Side-chain swaps in an antibody Fv modelled against a ribonuclease P protein

The target was the ribonuclease P protein component from Geobacteraceae.

Target sequence: MTSSNFPKAERLLRRPEFLQFNEGASKLHTQYFLVLLKPNEGTGTRVGFTVSKKVGNAVVRNSIKRRLREFYRQNKSLFISADINIVAKKGADVLDFHQISTELAAAFGRLRKKYA

Starting Fv, numbered sequentially along each chain: VH: EVQLQESGPSLVKPSQTLSLTCSVTGDFVTLHRWSWIRKFPGNKLEYMGYIGFAGVTKYHPSLKSRISITRDTSKNQYYLQLNSVTTEDTATYYCARNTYEYWGQGTSVTVSS VL: DIVLTQSPATLSVTPGDSVSLSCRASQSVDQLFHWYQQKSHESPRLLIKYASYLESGIPSRFSGSGSGTDFTLSINSVETEDFGMYFCQQDLRGSVTFGGGTKLEIK

In silico complex, binder last:
Amino acid sequence: MTSSNFPKAERLLRRPEFLQFNEGASKLHTQYFLVLLKPNEGTGTRVGFTVSKKVGNAVVRNSIKRRLREFYRQNKSLFISADINIVAKKGADVLDFHQISTELAAAFGRLRKKYA
Amino acid sequence: EVQLQESGPSLVKPSQTLSLTCSVTGDFVTLHRWSWIRKFPGNKLEYMGYIGFAGVTKYHPSLKSRISITRDTSKNQYYLQLNSVTTEDTATYYCARNTYEYWGQGTSVTVSS
Amino acid sequence: DIVLTQSPATLSVTPGDSVSLSCRASQSVDQLFHWYQQKSHESPRLLIKYASYLESGIPSRFSGSGSGTDFTLSINSVETEDFGMYFCQQDLRGSVTFGGGTKLEIK
């Protein structure tokens, strides 16, 4: 296991946890992603990933989720202690891990500056 | 690296308000859950409460009527106010981030007439 | 409140012994459960988070297991620097509580 694990406690897993972002979420758009934030009551950072069916079939969507999970594992220090949903938009399937990481790291840099 | 440091009085009289400061370096008080925890004589730990992202606070129910946790983002500090103290509030007070990895050194507070 | 009951209250051992410390929660806390060490005149130190994840810089002789209500901290071959207090802690939805502690002392 890497020192940068992704324990269940840091995950959004259930449908109500994703539906909370439909109202009152802070939003940041990038070319291929939408980052949504909401305060939470307990567990520092919890992160979830949404990949639209417009992005591709199940194999493609699972590949994108795998890369997003790896981005989180490697970049936990960039994250805010909130509930966060990272939404992949149409076109995200063409990105490799480095391109995803560059785009999202810049996004989280802007979010941290906004709330600092 | 993240560092936390408590400061405030070591002696407070009964019925007064205890006010403590946690100074934070290496991180921002706006981005995480920032907690106050105390240890009583006899080694019992009590979680007092936190202030977190977007200023959300949560307090231990037994303290809810007397406690306030606030912050000053320009100084990167957060604060504990505990009103109407009694000798039962004598403890070592700690500030901590997310209750997991970073703690201050602690500050000993005695409540005595 | 979720009550955490630690046992035993005191554990006397010789360096080199292997030991297990128990913590039982009054209701399920899933894996939102952590272990701390506190030596005299020091701040608590995080050992294990989320029941089983060893914190960076903590010796591998420490390990944690359990989920739900029953949790164990194990120390394989106790060293002299390991003596002190051990606390469990749960963090279910920010309603944090601590156990009463186990004192690990030299026999």

All structures and binding effects described here were predicted by computation, and none was measured.

Round 1 changed heavy arginine 33 to threonine. The arginine had rested against target Gly42 and hydrogen-bonded to its backbone. With threonine in place, the modelled binder appeared to outbind the starting design, and it became the incumbent. Heavy Thr33 packed against target Thr43, and light Ser56 gained a contact with target Met1. A compact side chain may have fitted this target loop more easily.

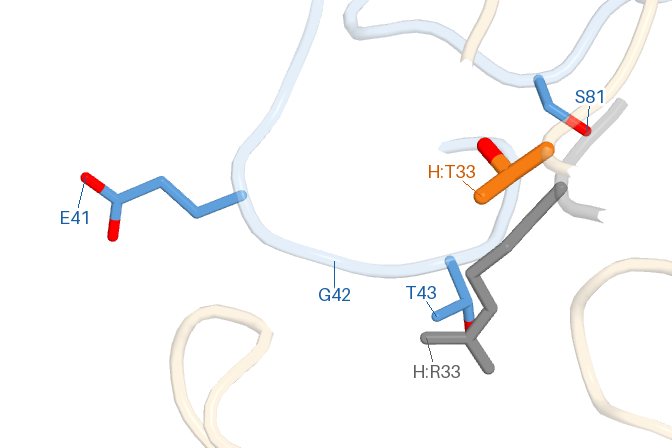
Heavy arginine 33 (gray) to threonine (orange), with target Glu41, Gly42, Thr43 and Ser81 in blue. Dashes in these pictures mark polar contacts in a single prediction; the description keeps to bonds found in a majority of the models.

Round 2 swapped heavy histidine 32 to arginine and heavy tyrosine 50 to histidine. The original histidine had hydrogen-bonded to target Ser81, while the tyrosine had grazed target Asn40 and Glu41. This variant's predicted binding was stronger than the incumbent's, and both swaps were kept. Heavy Arg32 bonded to the backbone of target Ser77 and Phe79, and heavy His50 brushed target Gly42 and Thr43. The new bonds may have outweighed repulsion from nearby target Arg112, although neither swap was tested alone.

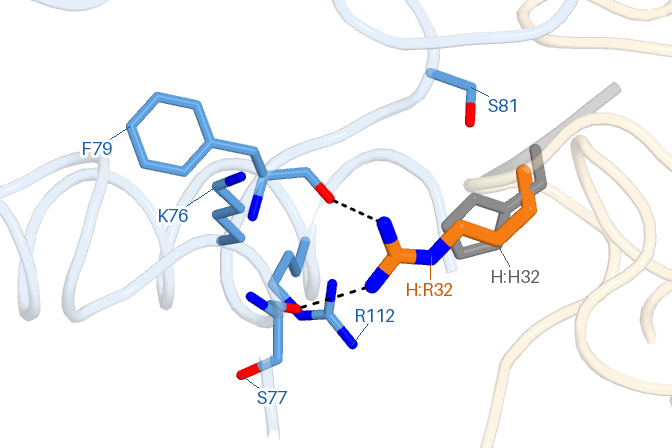
Heavy histidine 32 to arginine, with target Ser77, Phe79, Ser81 and Arg112.

Round 3 changed light glutamine 31, which had no lasting target contact, to glutamate. The computed result was essentially unaffected binding, and the incumbent stayed. The glutamate only skimmed target Lys8, probably too loosely for the opposite charges to matter.

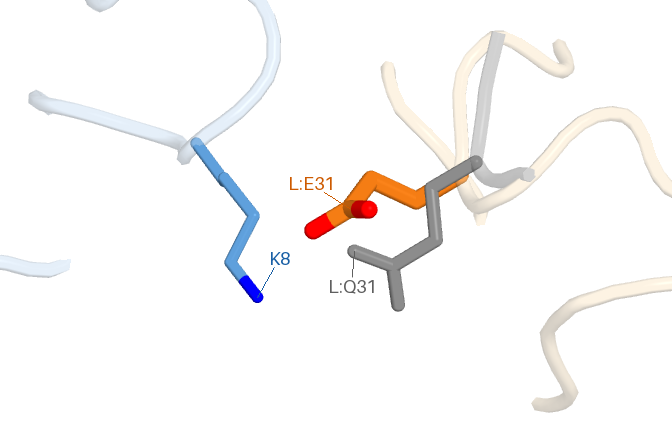
Light glutamine 31 to glutamate, beside target Lys8.

Round 4 made three heavy swaps: arginine 32 to leucine, phenylalanine 53 to histidine and asparagine 98 to aspartate. The arginine had supplied its backbone bonds, the asparagine had grazed target Thr43, and the phenylalanine had covered a hydrophobic patch of target Leu37, Pro39, Ile80, Ala82 and Tyr115. The combination was predicted to reduce affinity greatly relative to the incumbent and was dropped. The binder shifted, heavy His53 no longer reached target Leu37 or Pro39, and leucine could not reproduce the arginine's bonds. Either loss could have contributed.

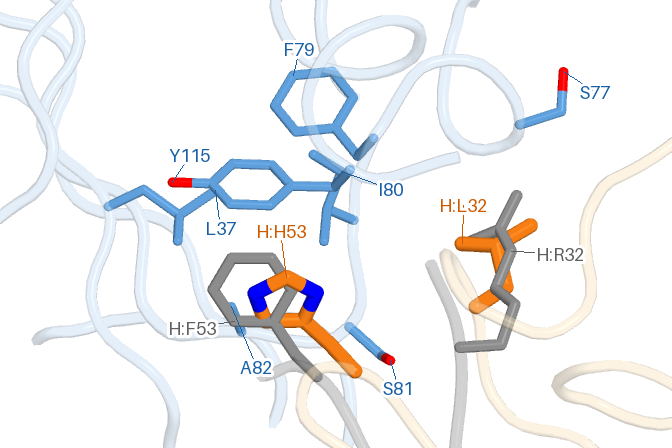
Heavy phenylalanine 53 to histidine and arginine 32 to leucine, with target Leu37, Ser77, Phe79, Ile80 and Tyr115.

Round 5 changed heavy leucine 31 to asparagine. The leucine had nestled against target Ile80, Arg112 and Tyr115, with a main-chain hydrogen bond to target Ser81. With asparagine in place, the modelled binder fell far short of the incumbent. The main-chain bond survived, but packing against target Ile80 and Tyr115 vanished, as did the bond from heavy Arg32 to target Phe79. This single swap suggested that the site needed a nonpolar side chain, since a polar one of similar size could not substitute.

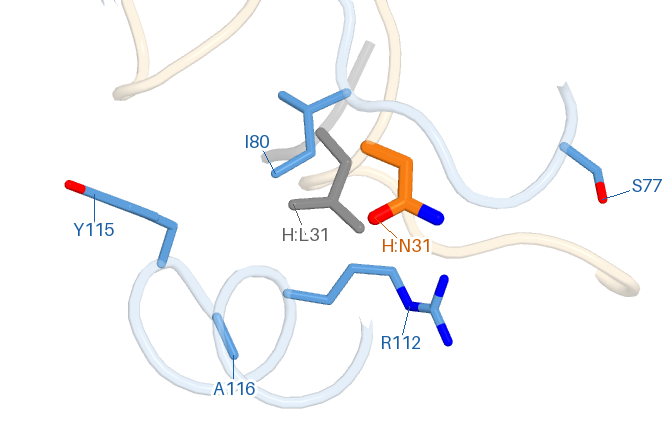
Heavy leucine 31 to asparagine, with target Ile80, Arg112 and Tyr115.

Round 6 combined heavy leucine 31 to arginine, heavy threonine 33 to serine and light leucine 32 to tyrosine. The old residues had, respectively, met the hydrophobic patch, packed and bonded with target Thr43, and brushed target Ala9. The variant's predicted binding was much weaker than the incumbent's. Heavy Arg31 lost target Ile80 and Tyr115 and placed a positive charge beside target Arg112, while heavy Ser33 lacked the threonine's hydrogen bond. Closer packing of light Tyr32 on target Ala9 apparently could not compensate.

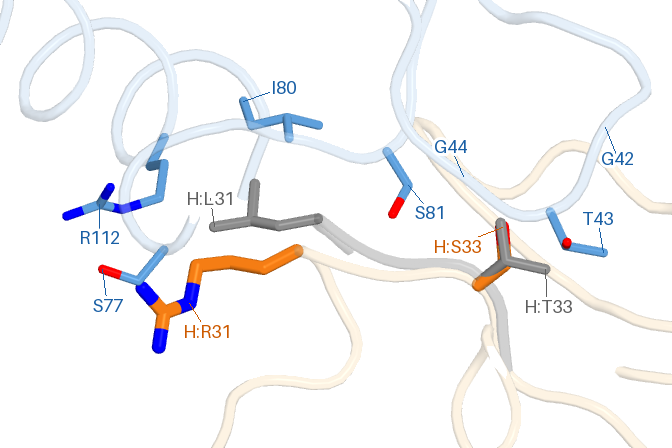
Heavy leucine 31 to arginine and threonine 33 to serine, with target Thr43, Ile80, Ser81 and Arg112.

Round 7 swapped heavy leucine 31 to serine, heavy phenylalanine 53 to tryptophan and light aspartate 91 to threonine. Both heavy residues had lain on the hydrophobic patch, and the aspartate had hydrogen-bonded to target Thr43. The overall prediction was far poorer binding, so none was retained. Tryptophan kept the phenylalanine's contacts and added others, whereas serine lost the leucine's packing and light Thr91 disengaged. Those losses seemed the likelier causes, leaving the worth of tryptophan unresolved.

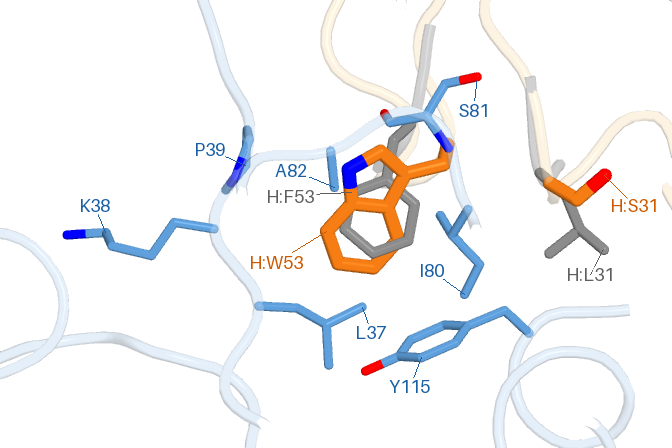
Heavy phenylalanine 53 to tryptophan and leucine 31 to serine, with target Leu37, Lys38, Pro39, Ile80 and Tyr115.

Round 8 changed heavy arginine 32 to lysine and heavy asparagine 98 to arginine. The former had bonded to target Ser77 and Phe79, and the latter had lightly touched target Thr43. Compared with the incumbent, the pair was predicted to reduce affinity. Heavy Lys32 made neither bond yet remained near target Arg112, and heavy Arg98 found only marginal contact. The light chain also lost interactions with target Pro7, Glu41 and Thr43, so the cost may have been spread across both chains.

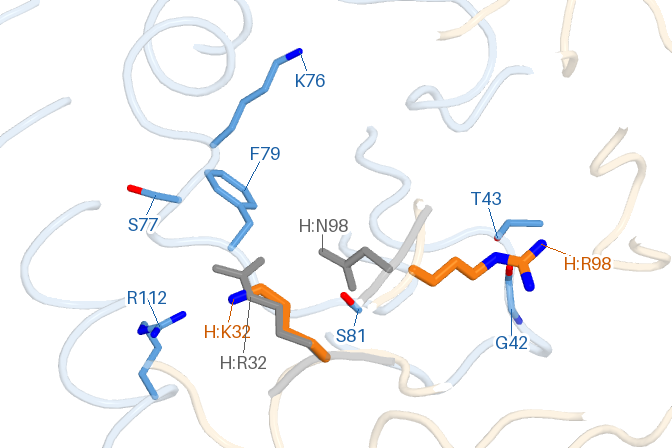
Heavy arginine 32 to lysine and asparagine 98 to arginine, with target Thr43, Ser77, Phe79 and Arg112.

Round 9 swapped heavy phenylalanine 53 to lysine and light tyrosine 53 to glutamate. The first ring had covered the hydrophobic patch, and the second had leaned on target Asn5 and Pro7. With both charges in place, the binder was predicted to underperform the incumbent by a wide margin. It could not be placed reliably on the target, so its contacts were unknown. The cost of burying lysine against nonpolar residues offered one plausible explanation.

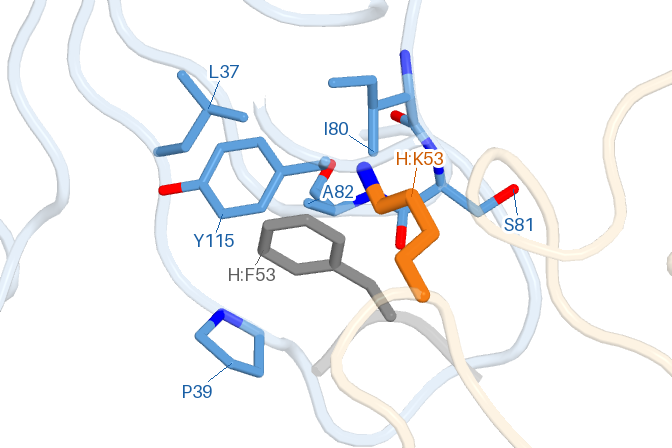
Heavy phenylalanine 53 to lysine, overlaid on the incumbent's pose, with target Leu37, Pro39, Ile80, Ala82 and Tyr115.

Round 10 made three heavy swaps: threonine 30 to valine, arginine 32 to glutamine and threonine 33 to leucine. All three had hydrogen-bonded to target backbone, the threonines at Tyr115 and Thr43 and the arginine at Ser77 and Phe79. Computed binding for this variant was far weaker than for the incumbent. Of those bonds only the one to target Phe79 remained, and the binder moved. Although new contacts formed, including some with target Ser81, they apparently did not replace the original polar network.

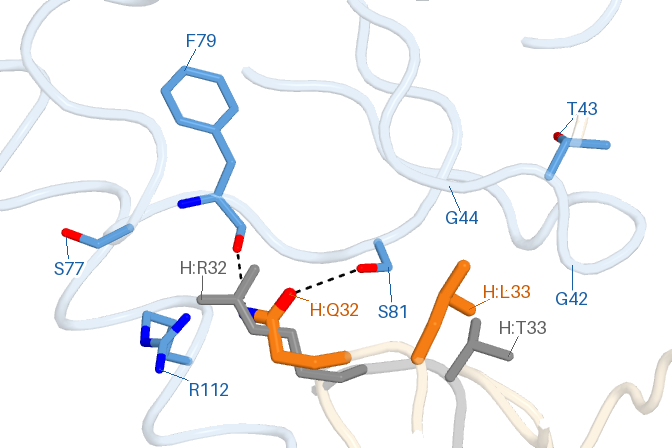
Heavy arginine 32 to glutamine and threonine 33 to leucine, with target Gly42, Thr43, Ser77, Phe79 and Ser81.

Round 11 changed heavy phenylalanine 28 to serine and heavy threonine 33 to glutamine. These had contacted target Ala116 and Thr43, respectively. The net prediction was poorer binding, and the pair was set aside. Heavy Gln33 hydrogen-bonded to target Asn40 and the backbone of Gly42 and Thr43, while heavy Ser28 scarcely reached target Ala116. Lost aromatic packing may have outweighed the added bonds, which must compete with water.

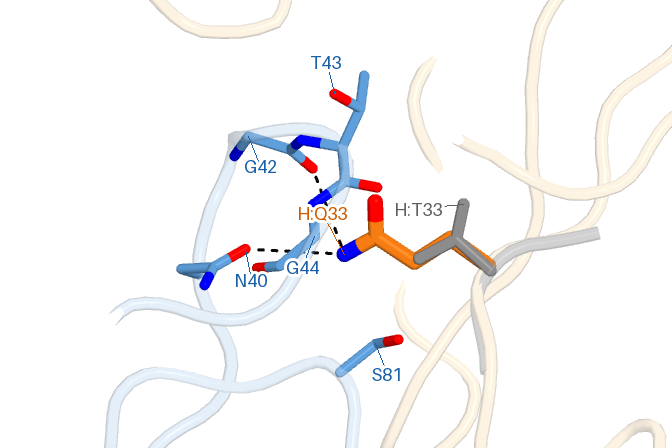
Heavy threonine 33 to glutamine, with target Asn40, Gly42 and Thr43.

Round 12 paired heavy arginine 32 to lysine with heavy alanine 54 to leucine. The arginine had held target Ser77 and Phe79, and the alanine had just reached target Pro39. The pair was predicted to preserve affinity, leaving the incumbent unchanged. Heavy Lys32 kept only the bond to target Phe79, while heavy Leu54 packed against target Pro39 and Tyr115. A polar loss and a hydrophobic gain may have cancelled.

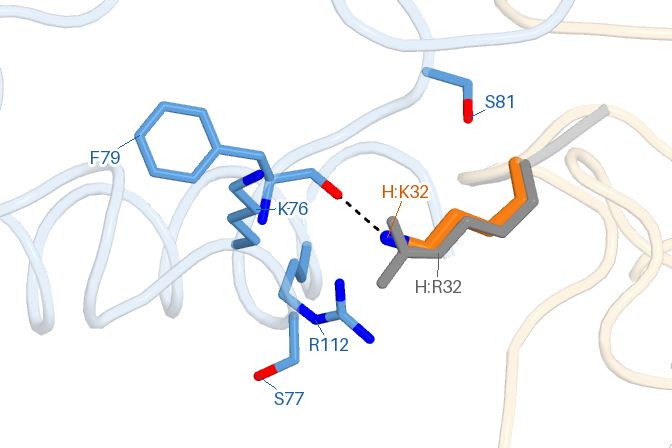
Heavy arginine 32 to lysine, with target Ser77, Phe79 and Arg112.

Round 13 swapped heavy phenylalanine 53 to glycine and heavy threonine 99 to aspartate. The ring had spanned the hydrophobic patch, whereas the threonine had merely grazed target Thr43. With these swaps in place, the modelled binder lagged far behind the incumbent. Glycine left the patch largely uncovered, heavy Asp99 found no stable partner, and a salt bridge between heavy Asp27 and target Arg112 disappeared. Removal of the ring was probably the main cost, though it was not isolated.

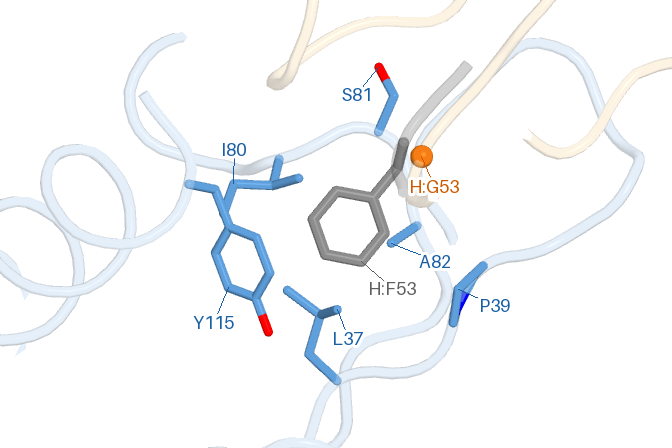
Heavy phenylalanine 53 to glycine, with target Leu37, Pro39, Ile80, Ala82 and Tyr115.

Round 14 combined heavy alanine 54 to leucine, light leucine 32 to asparagine and light serine 52 to asparagine. The first two had brushed target Pro39 and Ala9, respectively, and the serine had made no persistent contact. This variant's predicted binding was stronger than the incumbent's, and all three swaps were carried forward. Heavy Leu54 again packed against target Pro39 and Tyr115, while the light asparagines added no contacts. Elsewhere, heavy Lys58 gained a salt bridge to target Glu41, although the bridge to target Arg112 and two bonds to target backbone were lost. Wider hydrophobic coverage was a plausible reason for the gain, but the light swaps could also have contributed.

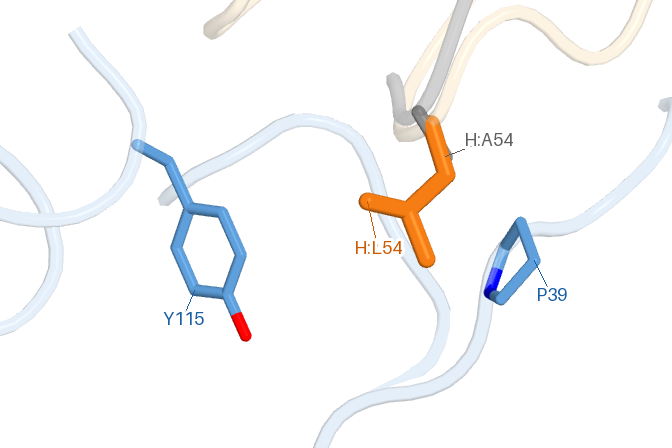
Heavy alanine 54 to leucine, with target Pro39 and Tyr115.

Round 15 changed heavy aspartate 27, by then only in glancing contact with target Arg112, to glutamate. The computed result was about the same binding, and aspartate stayed. The longer side chain made no lasting contact, suggesting that this charge pair mattered little in the incumbent.

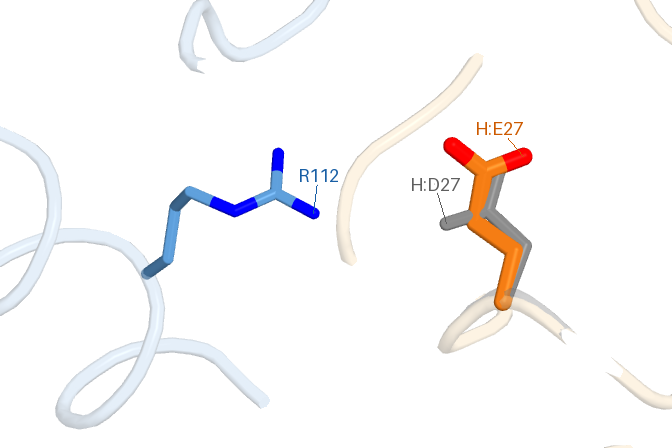
Heavy aspartate 27 to glutamate, with target Arg112.

Round 16 swapped heavy tyrosine 100 to isoleucine and light tyrosine 53 to isoleucine. The heavy ring had skimmed target Thr43, and the light ring had rested on target Asn5 and Pro7. The swaps were expected to preserve the incumbent's affinity and were not adopted. Heavy Ile100 disengaged as heavy Thr99 settled against target Thr43, and light Ile53 retained only target Asn5. Neither ring therefore seemed essential.

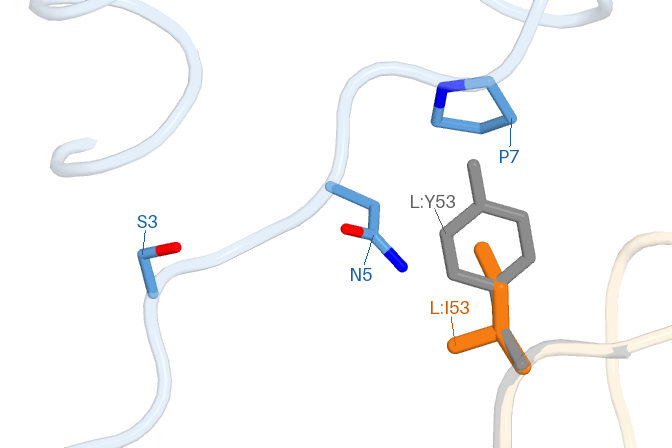
Light tyrosine 53 to isoleucine, with target Ser3, Asn5 and Pro7.

Round 17 made three heavy swaps: phenylalanine 28 to leucine, leucine 31 to asparagine and tyrosine 100 to phenylalanine. These had met target Ala116, the hydrophobic patch and, faintly, target Thr43, respectively. With all three in place, the modelled binder appeared to underperform the incumbent. Heavy Leu28 and Phe100 packed against their predecessors' partners, but heavy Asn31 again lost target Ile80 and Tyr115. Given round 5, that was the likeliest cause.

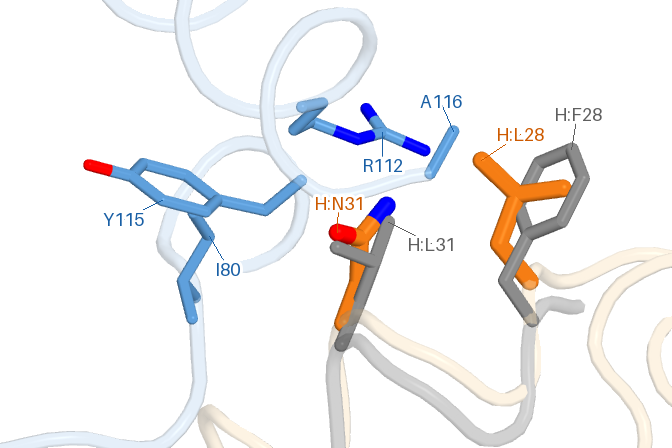
Heavy leucine 31 to asparagine and phenylalanine 28 to leucine, with target Ile80, Arg112, Tyr115 and Ala116.

Round 18 changed heavy histidine 50 to aspartate. In the incumbent, the histidine had hydrogen-bonded to the backbone of target Glu41 and Gly42. The variant's predicted binding was weaker, and histidine was retained. Aspartate lost both bonds, heavy Thr33 left target Thr43, and the salt bridge from heavy Lys58 to target Glu41 broke. A short acidic side chain was probably ill suited here, being unable to donate hydrogen bonds and liable to repel the glutamate.

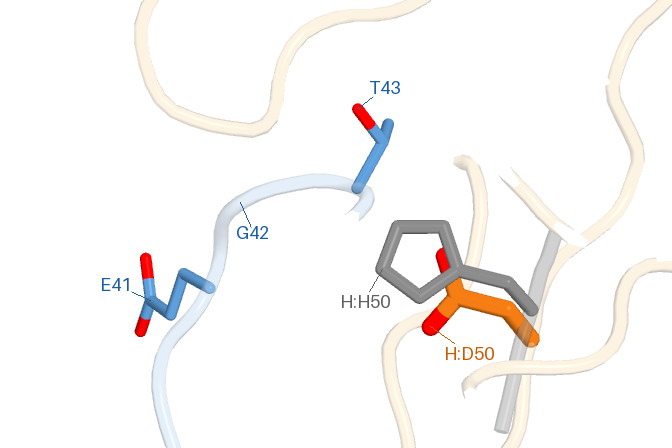
Heavy histidine 50 to aspartate, with target Glu41, Gly42 and Thr43.

The best design overall emerged from round 14, with a confidently modelled interface and far stronger predicted binding than the start. It carried heavy Arg32, Thr33, His50 and Leu54, together with light Asn32 and Asn52.

Final Fv: VH: EVQLQESGPSLVKPSQTLSLTCSVTGDFVTLRTWSWIRKFPGNKLEYMGHIGFLGVTKYHPSLKSRISITRDTSKNQYYLQLNSVTTEDTATYYCARNTYEYWGQGTSVTVSS VL: DIVLTQSPATLSVTPGDSVSLSCRASQSVDQNFHWYQQKSHESPRLLIKYANYLESGIPSRFSGSGSGTDFTLSINSVETEDFGMYFCQQDLRGSVTFGGGTKLEIK

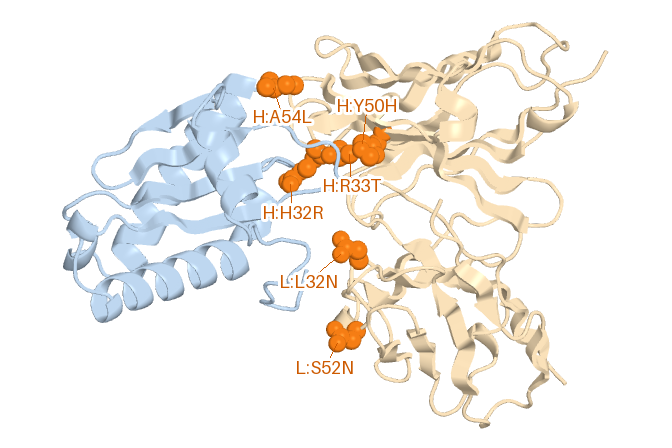
The final complex, with the target in pale blue, the binder in pale orange and side chains changed from the start as orange spheres.

The predictions chiefly favored nonpolar coverage of target Leu37, Pro39, Ile80, Ala82 and Tyr115, supplied by heavy Leu31 and the aromatic heavy Phe53 and probably extended by heavy Leu54. Around this patch they favored hydrogen-bond donors facing target backbone, namely heavy Thr30, Arg32 and His50, with a compact threonine at heavy 33 and a hydrophobic residue at heavy 28. Only heavy Leu31, Thr33 and His50 had support from single swaps. Further contacts in the preferred design joined heavy Lys58 to target Glu41, light Asp91 to target Thr43, and light Tyr50 to target Pro7, Ala9 and Glu10. Heavy 27, heavy 100, light 31 and light 53 each tolerated some change. The predictions disfavored designs that put polar or charged residues at heavy 31, replaced the hydrophobic ring at heavy 53 with a polar or tiny residue, stripped away the donors to target backbone, or placed an acid at heavy 50.